Scientist: The starting design is a nanobody against a Demequina protein containing a regulator of ribonuclease activity B domain. How does it sit?

Target: MGLFSSLTGGRRKRVEPYGLWSDDAEQLERFVERGGAAEVPRDSEFSVSFSKEEAAREAGKALAEQRMRGELVAPSHGVDEWSILIYGRDQPLVPDFLRETVDMVERVAAEHGGEYEGWVAMYTAQEKAEWGVEPLFED

Starting nanobody: EVQLQASGGGLVQAGGSLRLSCAASRSNRLFYAYGWYRQAPGKQRELVASITNEGTTKYPDSVKGRFAISRDNAENTVYLQMNSLKPEDTAVYYCNTESRFGDQFWGQGTQVTVSS

Predicted starting complex, target first:
């Protein structure tokens, strides 16, 4: 029933049965289609952004209170906003992990005037070896 | 999720030039490099240019000296300048971006056709 996730009107939708945002669900599906074994634990990274340093620092404190591990990154190299990179260490990319983490980081970002920017996840060396597309840079 | 929009393809005579653009919907700290790939019918997608956030570039020998990648941070746009085009350069060109984990995000392709 993937058709429910095809809407593109600029608004995200929750999709059943996972309760993920539709774009996150589509991203997970692409990860699996490219050979990612979602149940295998791996590192992941989530980003939230803020226009002001003070907002980012307060959000960082709130995320730390929720036991999230992260790094505050100042504007640089074409990224105009303050960012927090939140790390998912050795976690499977199952919907419960993704939904819980996205909901947490998006809520904290919104409470401080920021925005959730998305996530990325590590492919294992075995998974990458089966691609056949040269990466932009070395691991 | 970042959205990438590639444009600027078209029909050009051999020896001509073309500039492709890849607009990112927003700047994003998750992605550390941008690149252009191409895919001709029946062939694998191949890298033709890459640029890091710091400005380091790479090219395969097949396009070195003819293609130049550049980045406009103010416009969130990456360009591919293609000079001295050959019929062999005919392909669909795709831009992408990668995280430091190698997770890749792709734009829609734009067709480049080089006639003799």
């Amino acid at each position: 029933m993937g058709l429910f996730s095809s809407l593109t009107g600029g608004r995200r939708k929750r999709v059943e049965p996972y309760g993920l945002w539709s774009d996150d669900a589509e991203q997970l599906e692409r990860f699996v289609e490219r050979g990612g074994a979602a149940e295998v634990p791996r590192d992941s990274e989530f980003s939230v952004s803020f226009s002001k340093e003070e907002a980012a620092r307060e959000a960082g404190k709130a995320l730390a209170e929720q036991r999230m591990r992260g790094e505050l990154v100042a504007p640089s190299h074409g990224v105009d906003e303050w960012s927090i990179l939140i790390y998912g260490r050795d976690q499977p990319l199952v919907p419960d992990f993704l939904r819980e983490t996205v909901d947490m980081v998006e809520r904290v970002a919104a409470e401080h005037g920021g925005e959730y920017e998305g996530w990325v996840a590590m492919y294992t060396a075995q998974e990458k070896a089966e691609w056949g597309v040269e990466p932009l840079f070395e691991d | 999720e970042v959205q990438l929009q590639a444009s600027g393809g078209g029909l050009v005579q051999a020896g001509g030039s073309l500039r492709l653009s890849c607009a990112a919907s927003r700047s994003n700290r998750l992605f550390y490099a941008y690149g252009w790939y191409r895919q001709a019918p029946g062939k694998q997608r191949e890298l033709v240019a890459s640029i890091t956030n710091e400005g380091t570039t790479k090219y395969p020998d097949s396009v070195k000296g003819r293609f130049a990648i550049s980045r406009d941070n103010a416009e969130n746009t990456v360009y591919l300048q293609m000079n001295s085009l050959k019929p062999e350069d005919t392909a669909v060109y795709y831009c992408n971006t990668e995280s430091r984990f190698g997770d890749q995000f792709w734009g829609q392709g734009t067709q480049v056709t080089v006639s003799s």

Colleague: Numbering sequentially along each chain, the binder's CDR1 and CDR3 lie against the target's strands. Binder R29 reaches the target's V73 to L85 stretch, while binder L30 and F101 rest around target E45 and V120. Binder A33, Y37 and E98 meet the target's tail, between V133 and F137. The structures and every change in binding described here are predictions, with nothing measured.

Scientist: What happens with L to F at position 30, G to W at position 35 and R to W at position 100?

Colleague: Predicted affinity falls sharply, and no reliable pose emerges. In the parent, meaning the best design so far, L30 nestles against target E45, S47 and G118 to V120, G35 grazes target L136, and R100 forms a salt bridge with target E45. The aromatic rings remove that charge pair and may crowd the interface, but their effects can't be separated.

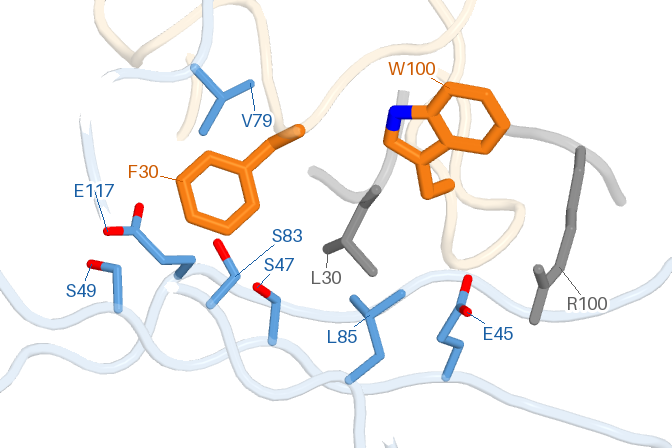
L to F at position 30 and R to W at position 100, laid onto the parent's pose near target E45, S47 and L85, with old side chains gray, new ones orange and target residues blue. Throughout, dashed lines are the polar contacts of just the one model drawn; the text counts only contacts that most of the models share.

Scientist: And A to R at position 33, with E to D at position 54?

Colleague: The calculation disfavors that variant. A33 touches target L136 and F137, whereas arginine keeps only F137, and binder Y37 and L47 lose contacts with target V133 and E134. Position 54 skims target H77 either way. A long, charged side chain may unsettle this hydrophobic part of the tail, though it isn't tested alone.

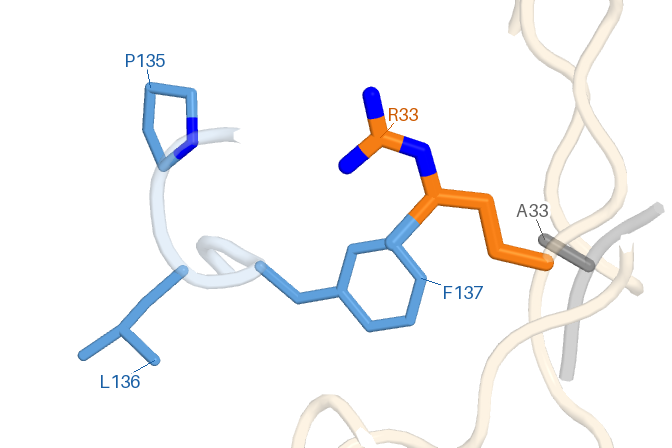
A to R at position 33, beside target P135, L136 and F137.

Scientist: What about Y to S at position 34 and S to N at position 99?

Colleague: Predicted affinity decreases. Position 34 still only brushes target L136, and position 99 still rests on target V120, so those contacts don't explain it. Nearby, binder E98 loses target P135 and binder F105 loses V120, which may outweigh new contacts elsewhere.

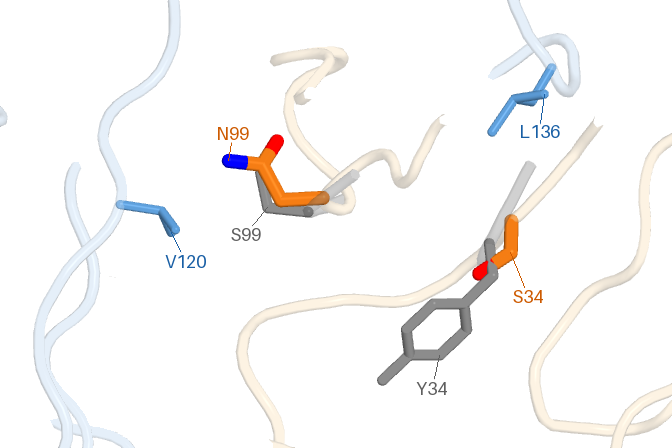
S to N at position 99 and Y to S at position 34, with target V120 and L136.

Scientist: Suppose the only substitution is L to G at position 30.

Colleague: That is predicted to diminish binding greatly, and the binder has no dependable placement. Leucine fills the space between the target strands carrying S47 and V120. Glycine probably leaves a hole and makes CDR1 more flexible.

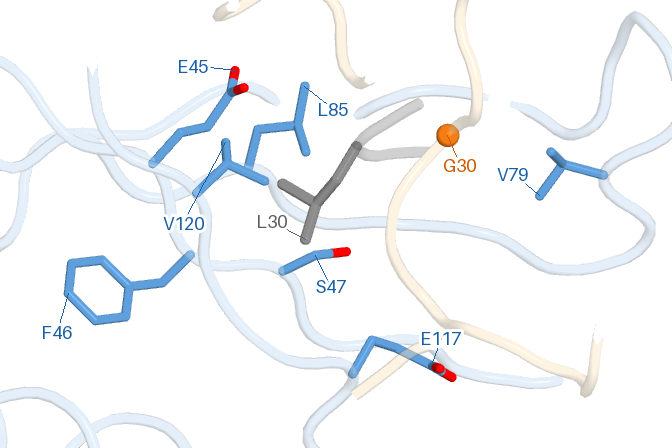
L to G at position 30, laid onto the parent's pose near target E45, S47 and V120.

Scientist: How about Y to I at position 34, S to G at position 99 and F to Y at position 105?

Colleague: The variant is strongly disfavored by the calculation, with no trustworthy pose. In the parent, Y34 hardly reaches target L136, S99 and F105 both lean on target V120, and F105 also meets target Q27. Loosening CDR3 or adding a hydroxyl near that valine could be costly, but the cause is unresolved.

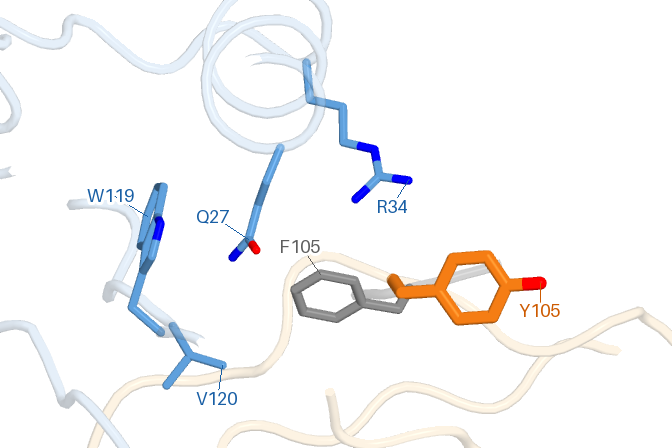
F to Y at position 105, near target Q27, R34, W119 and V120.

Scientist: What does G to H at position 102 do?

Colleague: Predicted affinity rises, and this variant becomes the parent. Glycine only grazes target W131. Histidine lies against target P135 and F137 and hydrogen-bonds to target D139. A ring with polar nitrogens seems to suit a tail that mixes hydrophobic and acidic residues, enough to offset contacts lost by binder S27 and W106.

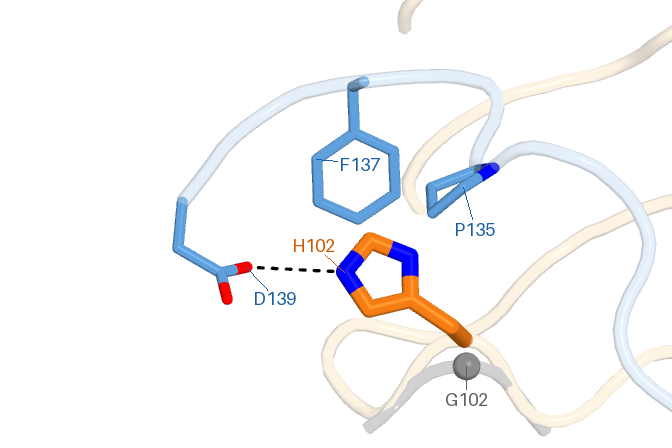
G to H at position 102, with target P135, F137 and D139.

Scientist: On that parent, what about S to Y at position 99, F to L at position 101 and D to G at position 103?

Colleague: Predicted affinity drops steeply, and the pose becomes uncertain. The parent's F101 spans target D43 to E45 and V120 to M122, flanked by S99 on target V120 and D103 on target Y123. Leucine might cover less of that surface, tyrosine might crowd it, and glycine might slacken the loop.

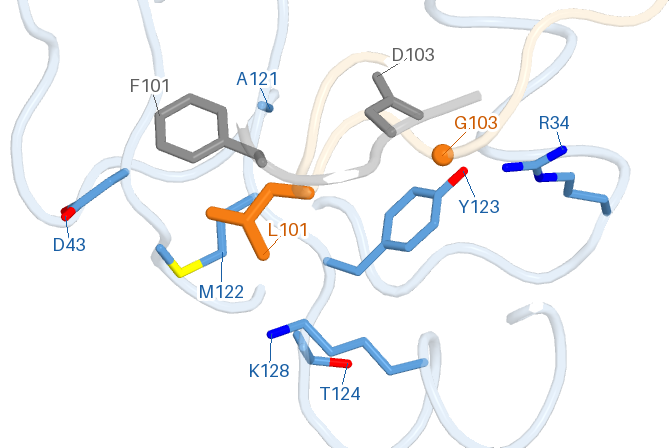
F to L at position 101 and D to G at position 103, laid onto the parent's pose near target D43, A121, M122 and Y123.

Scientist: And G to Q at position 35?

Colleague: The calculation strongly disfavors it. Glutamine presses on target L136, which glycine barely reaches, but binder A33 and E98 lose their packing on that leucine. Binder S50, T52 and K58 pick up target F137, suggesting that the added bulk displaces the tail.

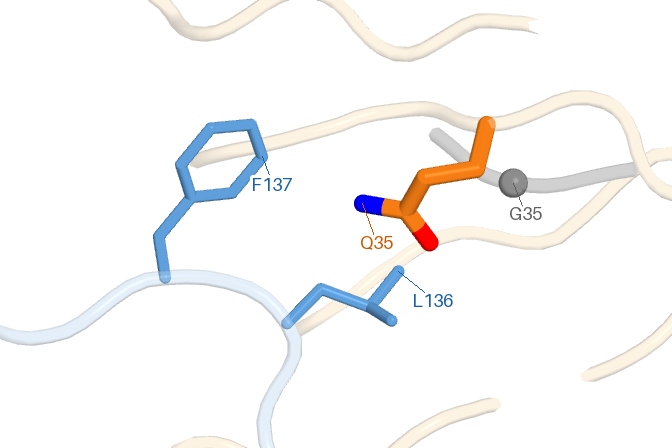
G to Q at position 35, beside target L136 and F137.

Scientist: What comes of H to S at position 102?

Colleague: It is predicted to diminish binding. Serine gives up the packing on target P135 and F137 and the hydrogen bond to D139, and only brushes target Y123, K128 and W131. Polarity alone seems insufficient without histidine's reach and flat ring.

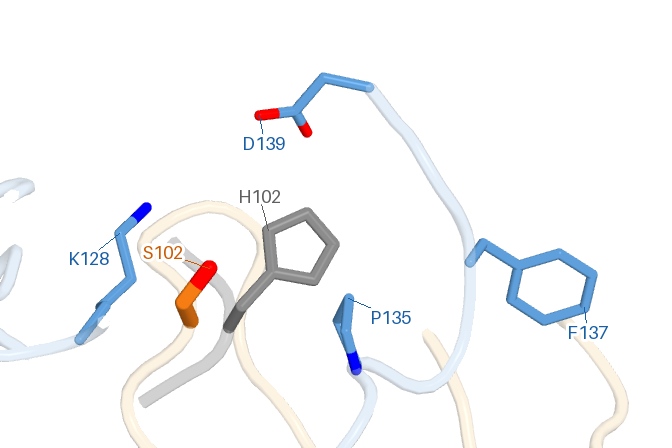
H to S at position 102, with target K128, P135, F137 and D139.

Scientist: How does A to L at position 33 fare with E to R at position 54?

Colleague: Predicted affinity decreases sharply, with no convincing pose. The parent's A33 fits against target L136 and F137, and its E54 touches target H77. Both larger side chains tried at 33 accompany predicted losses, hinting at limited room. However, position 54 changes both times, and here its charge reverses.

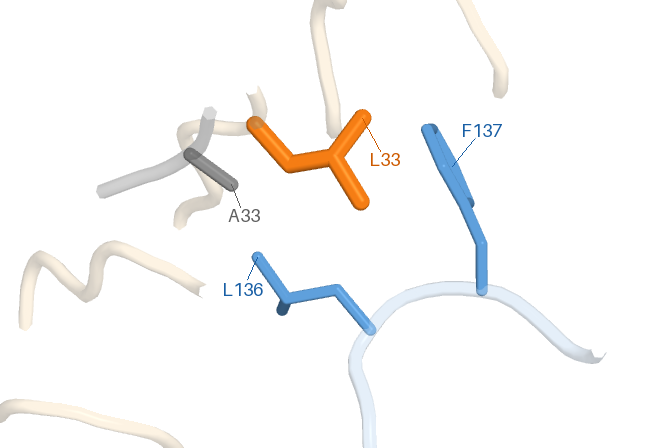
A to L at position 33, beside target L136 and F137.

Scientist: Take N to F at position 28, F to Y at position 101 and D to S at position 103.

Colleague: Together they are predicted to boost binding, and they carry forward. F28 trades asparagine's hydrogen bond to the backbone of target E117 for packing across E117 and G118. Y101 covers the same residues as phenylalanine. S103 leaves target Y123 to touch V120 and hydrogen-bond to the A121 backbone. Shedding a negative charge may also help near an acidic surface, but no single substitution can take the credit.

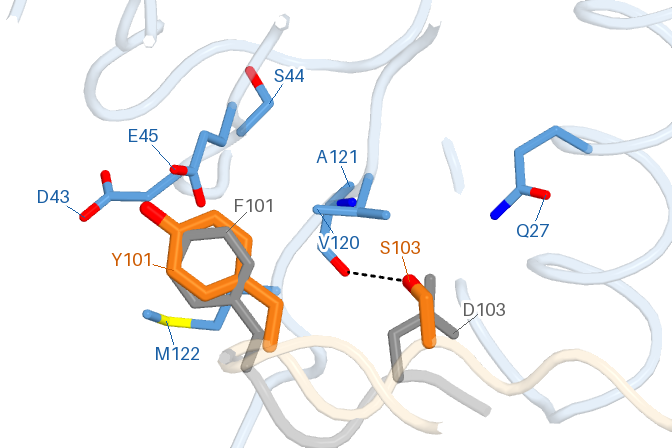
F to Y at position 101 and D to S at position 103, with target D43 to E45 and V120 to M122.

Scientist: What about R to I at position 29, S to D at position 50 and E to D at position 98?

Colleague: Predicted affinity falls a long way, and no reliable pose is found. The parent's R29 lies along target V73, V79 and L85 and hydrogen-bonds to A74, S76 and S83, bonds that isoleucine's side chain cannot make. S50 and E98 both hydrogen-bond to the backbone of target L136, so the variant may disturb both regions at once.

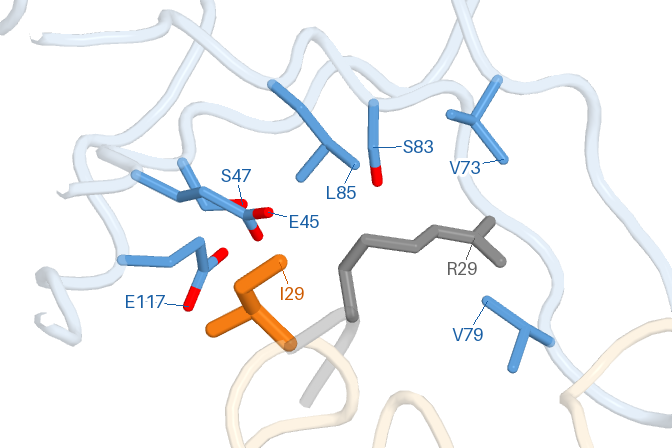
R to I at position 29, near target V73, V79, S83 and L85.

Scientist: And G to P at position 35?

Colleague: Proline is heavily disfavored by the calculation. Like glutamine, it makes closer contact with target L136, while binder E98 loses target P135 and binder Q104 loses its hydrogen bond to target R34. The leucine may need the space glycine leaves, and proline could also distort the binder's strand.

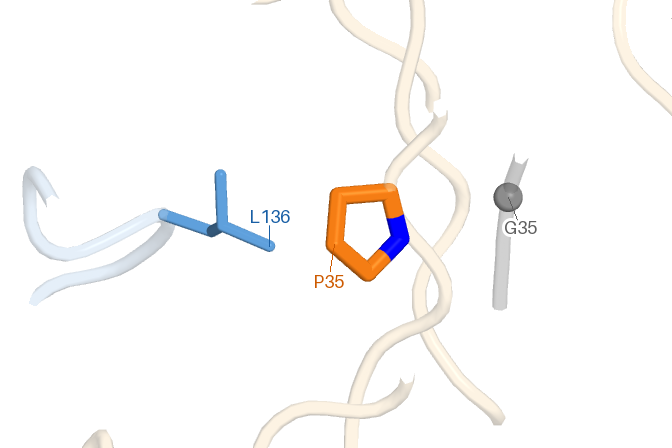
G to P at position 35, beside target L136.

Scientist: What happens with L to H at position 30 and T to S at position 97?

Colleague: Predicted affinity increases, making this the new parent. H30 keeps leucine's packing on target E45, S47, W119 and V120 and adds F46. It also hydrogen-bonds to the E45 and S47 side chains and the backbone of S47 and G118. Position 97 barely meets target L136 before or after. Histidine, filling the site while pairing with its polar groups, is the likelier contributor, though it isn't isolated.

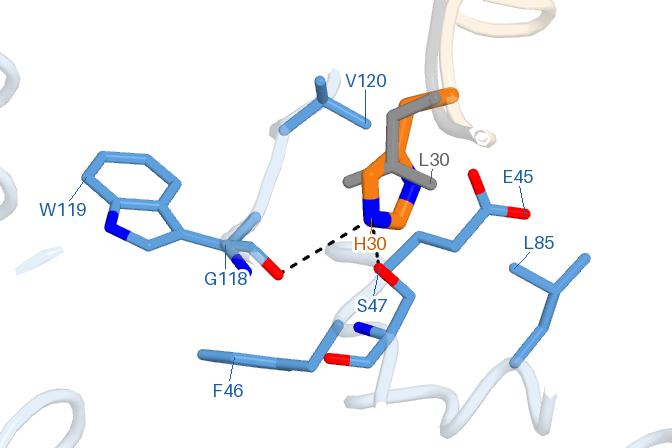
L to H at position 30, among target E45, F46, S47 and G118 to V120.

Scientist: From there, what about H to Y at position 30, E to D at position 98 and S to R at position 99?

Colleague: That is predicted to diminish binding severely, leaving the pose undetermined. Tyrosine may be too large to reproduce histidine's hydrogen bonds. Aspartate may fall short of the target L136 backbone that E98 reaches, and arginine brings bulk and charge where S99 meets target V120. Any of these could be responsible.

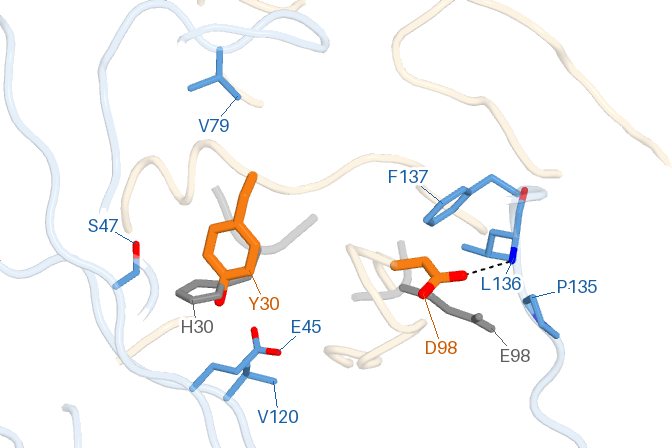
H to Y at position 30 and E to D at position 98, near target E45, S47, P135 and L136.

Scientist: How does R to Y at position 29 fare?

Colleague: Predicted affinity falls markedly. Tyrosine touches target V79 and S83 and hydrogen-bonds to S47, but loses arginine's packing on V73 and L85 and its hydrogen bonds to A74, S76, E81 and S83. The pose shifts, and binder H30 loses target F46 and G118. A rigid ring apparently cannot replace a long side chain whose tip donates hydrogen bonds in several directions.

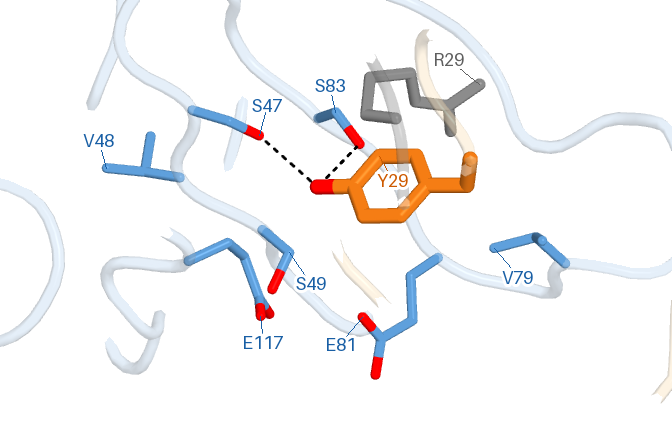
R to Y at position 29, with target S47, V79, E81 and S83.

Scientist: And R to S at position 29, S to G at position 50 and S to F at position 103?

Colleague: The calculation disfavors that variant by a wide margin. S29 keeps no stable contact with the target, and G50 lets go of target L136. Whereas the parent's S103 now only skims the target, F103 covers D43 to E45 and V120 to M122, the patch Y101 occupies in the parent. That packing apparently cannot make up for the losses, which include hydrogen bonds from binder H30.

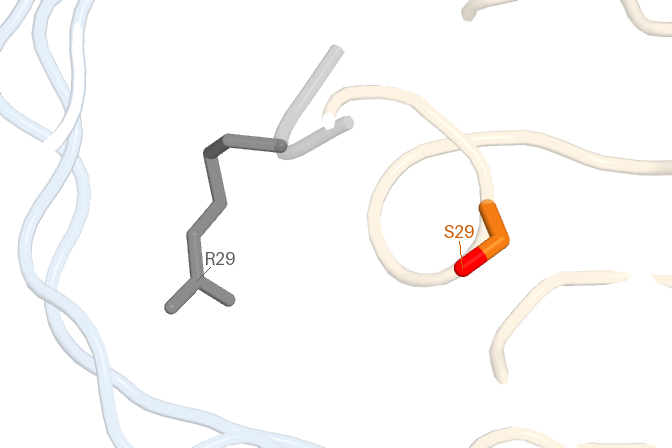
R to S at position 29, with the parent laid onto the new pose and no target residue close enough to be drawn.

Scientist: Which design comes out best overall?

Colleague: The one carrying F28, H30, S97, Y101, H102 and S103. Its predicted affinity is far above the starting design's, and its modelled interface is confident.

Final nanobody: EVQLQASGGGLVQAGGSLRLSCAASRSFRHFYAYGWYRQAPGKQRELVASITNEGTTKYPDSVKGRFAISRDNAENTVYLQMNSLKPEDTAVYYCNSESRYHSQFWGQGTQVTVSS

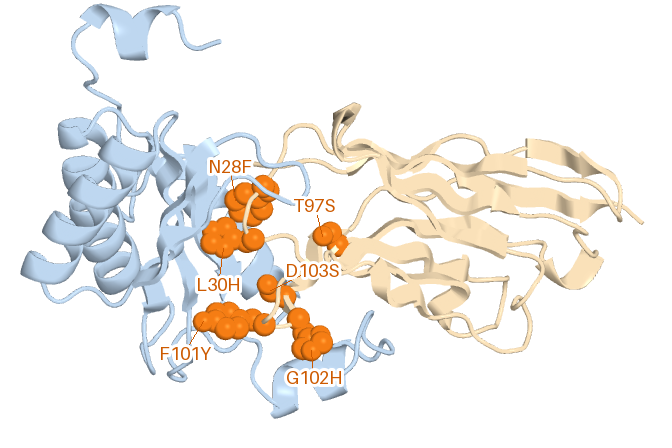
The whole final complex, with the target pale blue, the binder pale orange and side chains that differ from the start as orange spheres.

Scientist: So what does this target want from a binder?

Colleague: The predictions favor a firm CDR1 anchor: arginine at 29 to bond with the target's A74 to S83 stretch, and a space-filling residue at 30, probably best as histidine beside target E45 and S47. The best design also lays aromatic rings at 28 and 101 across the target's strands, with serine at 103, though these are supported only as a group.

At the target's tail, the predictions favor histidine at 102 to reach F137 and D139, and glycine at 35 to leave room for L136. More tentatively, they favor keeping binder A33 and S99 small and preserving the hydrogen bonds from binder S50 and E98 to the target's backbone. They argue against replacing R29, stripping the side chain from position 30, shrinking H102, or adding bulk beside target L136.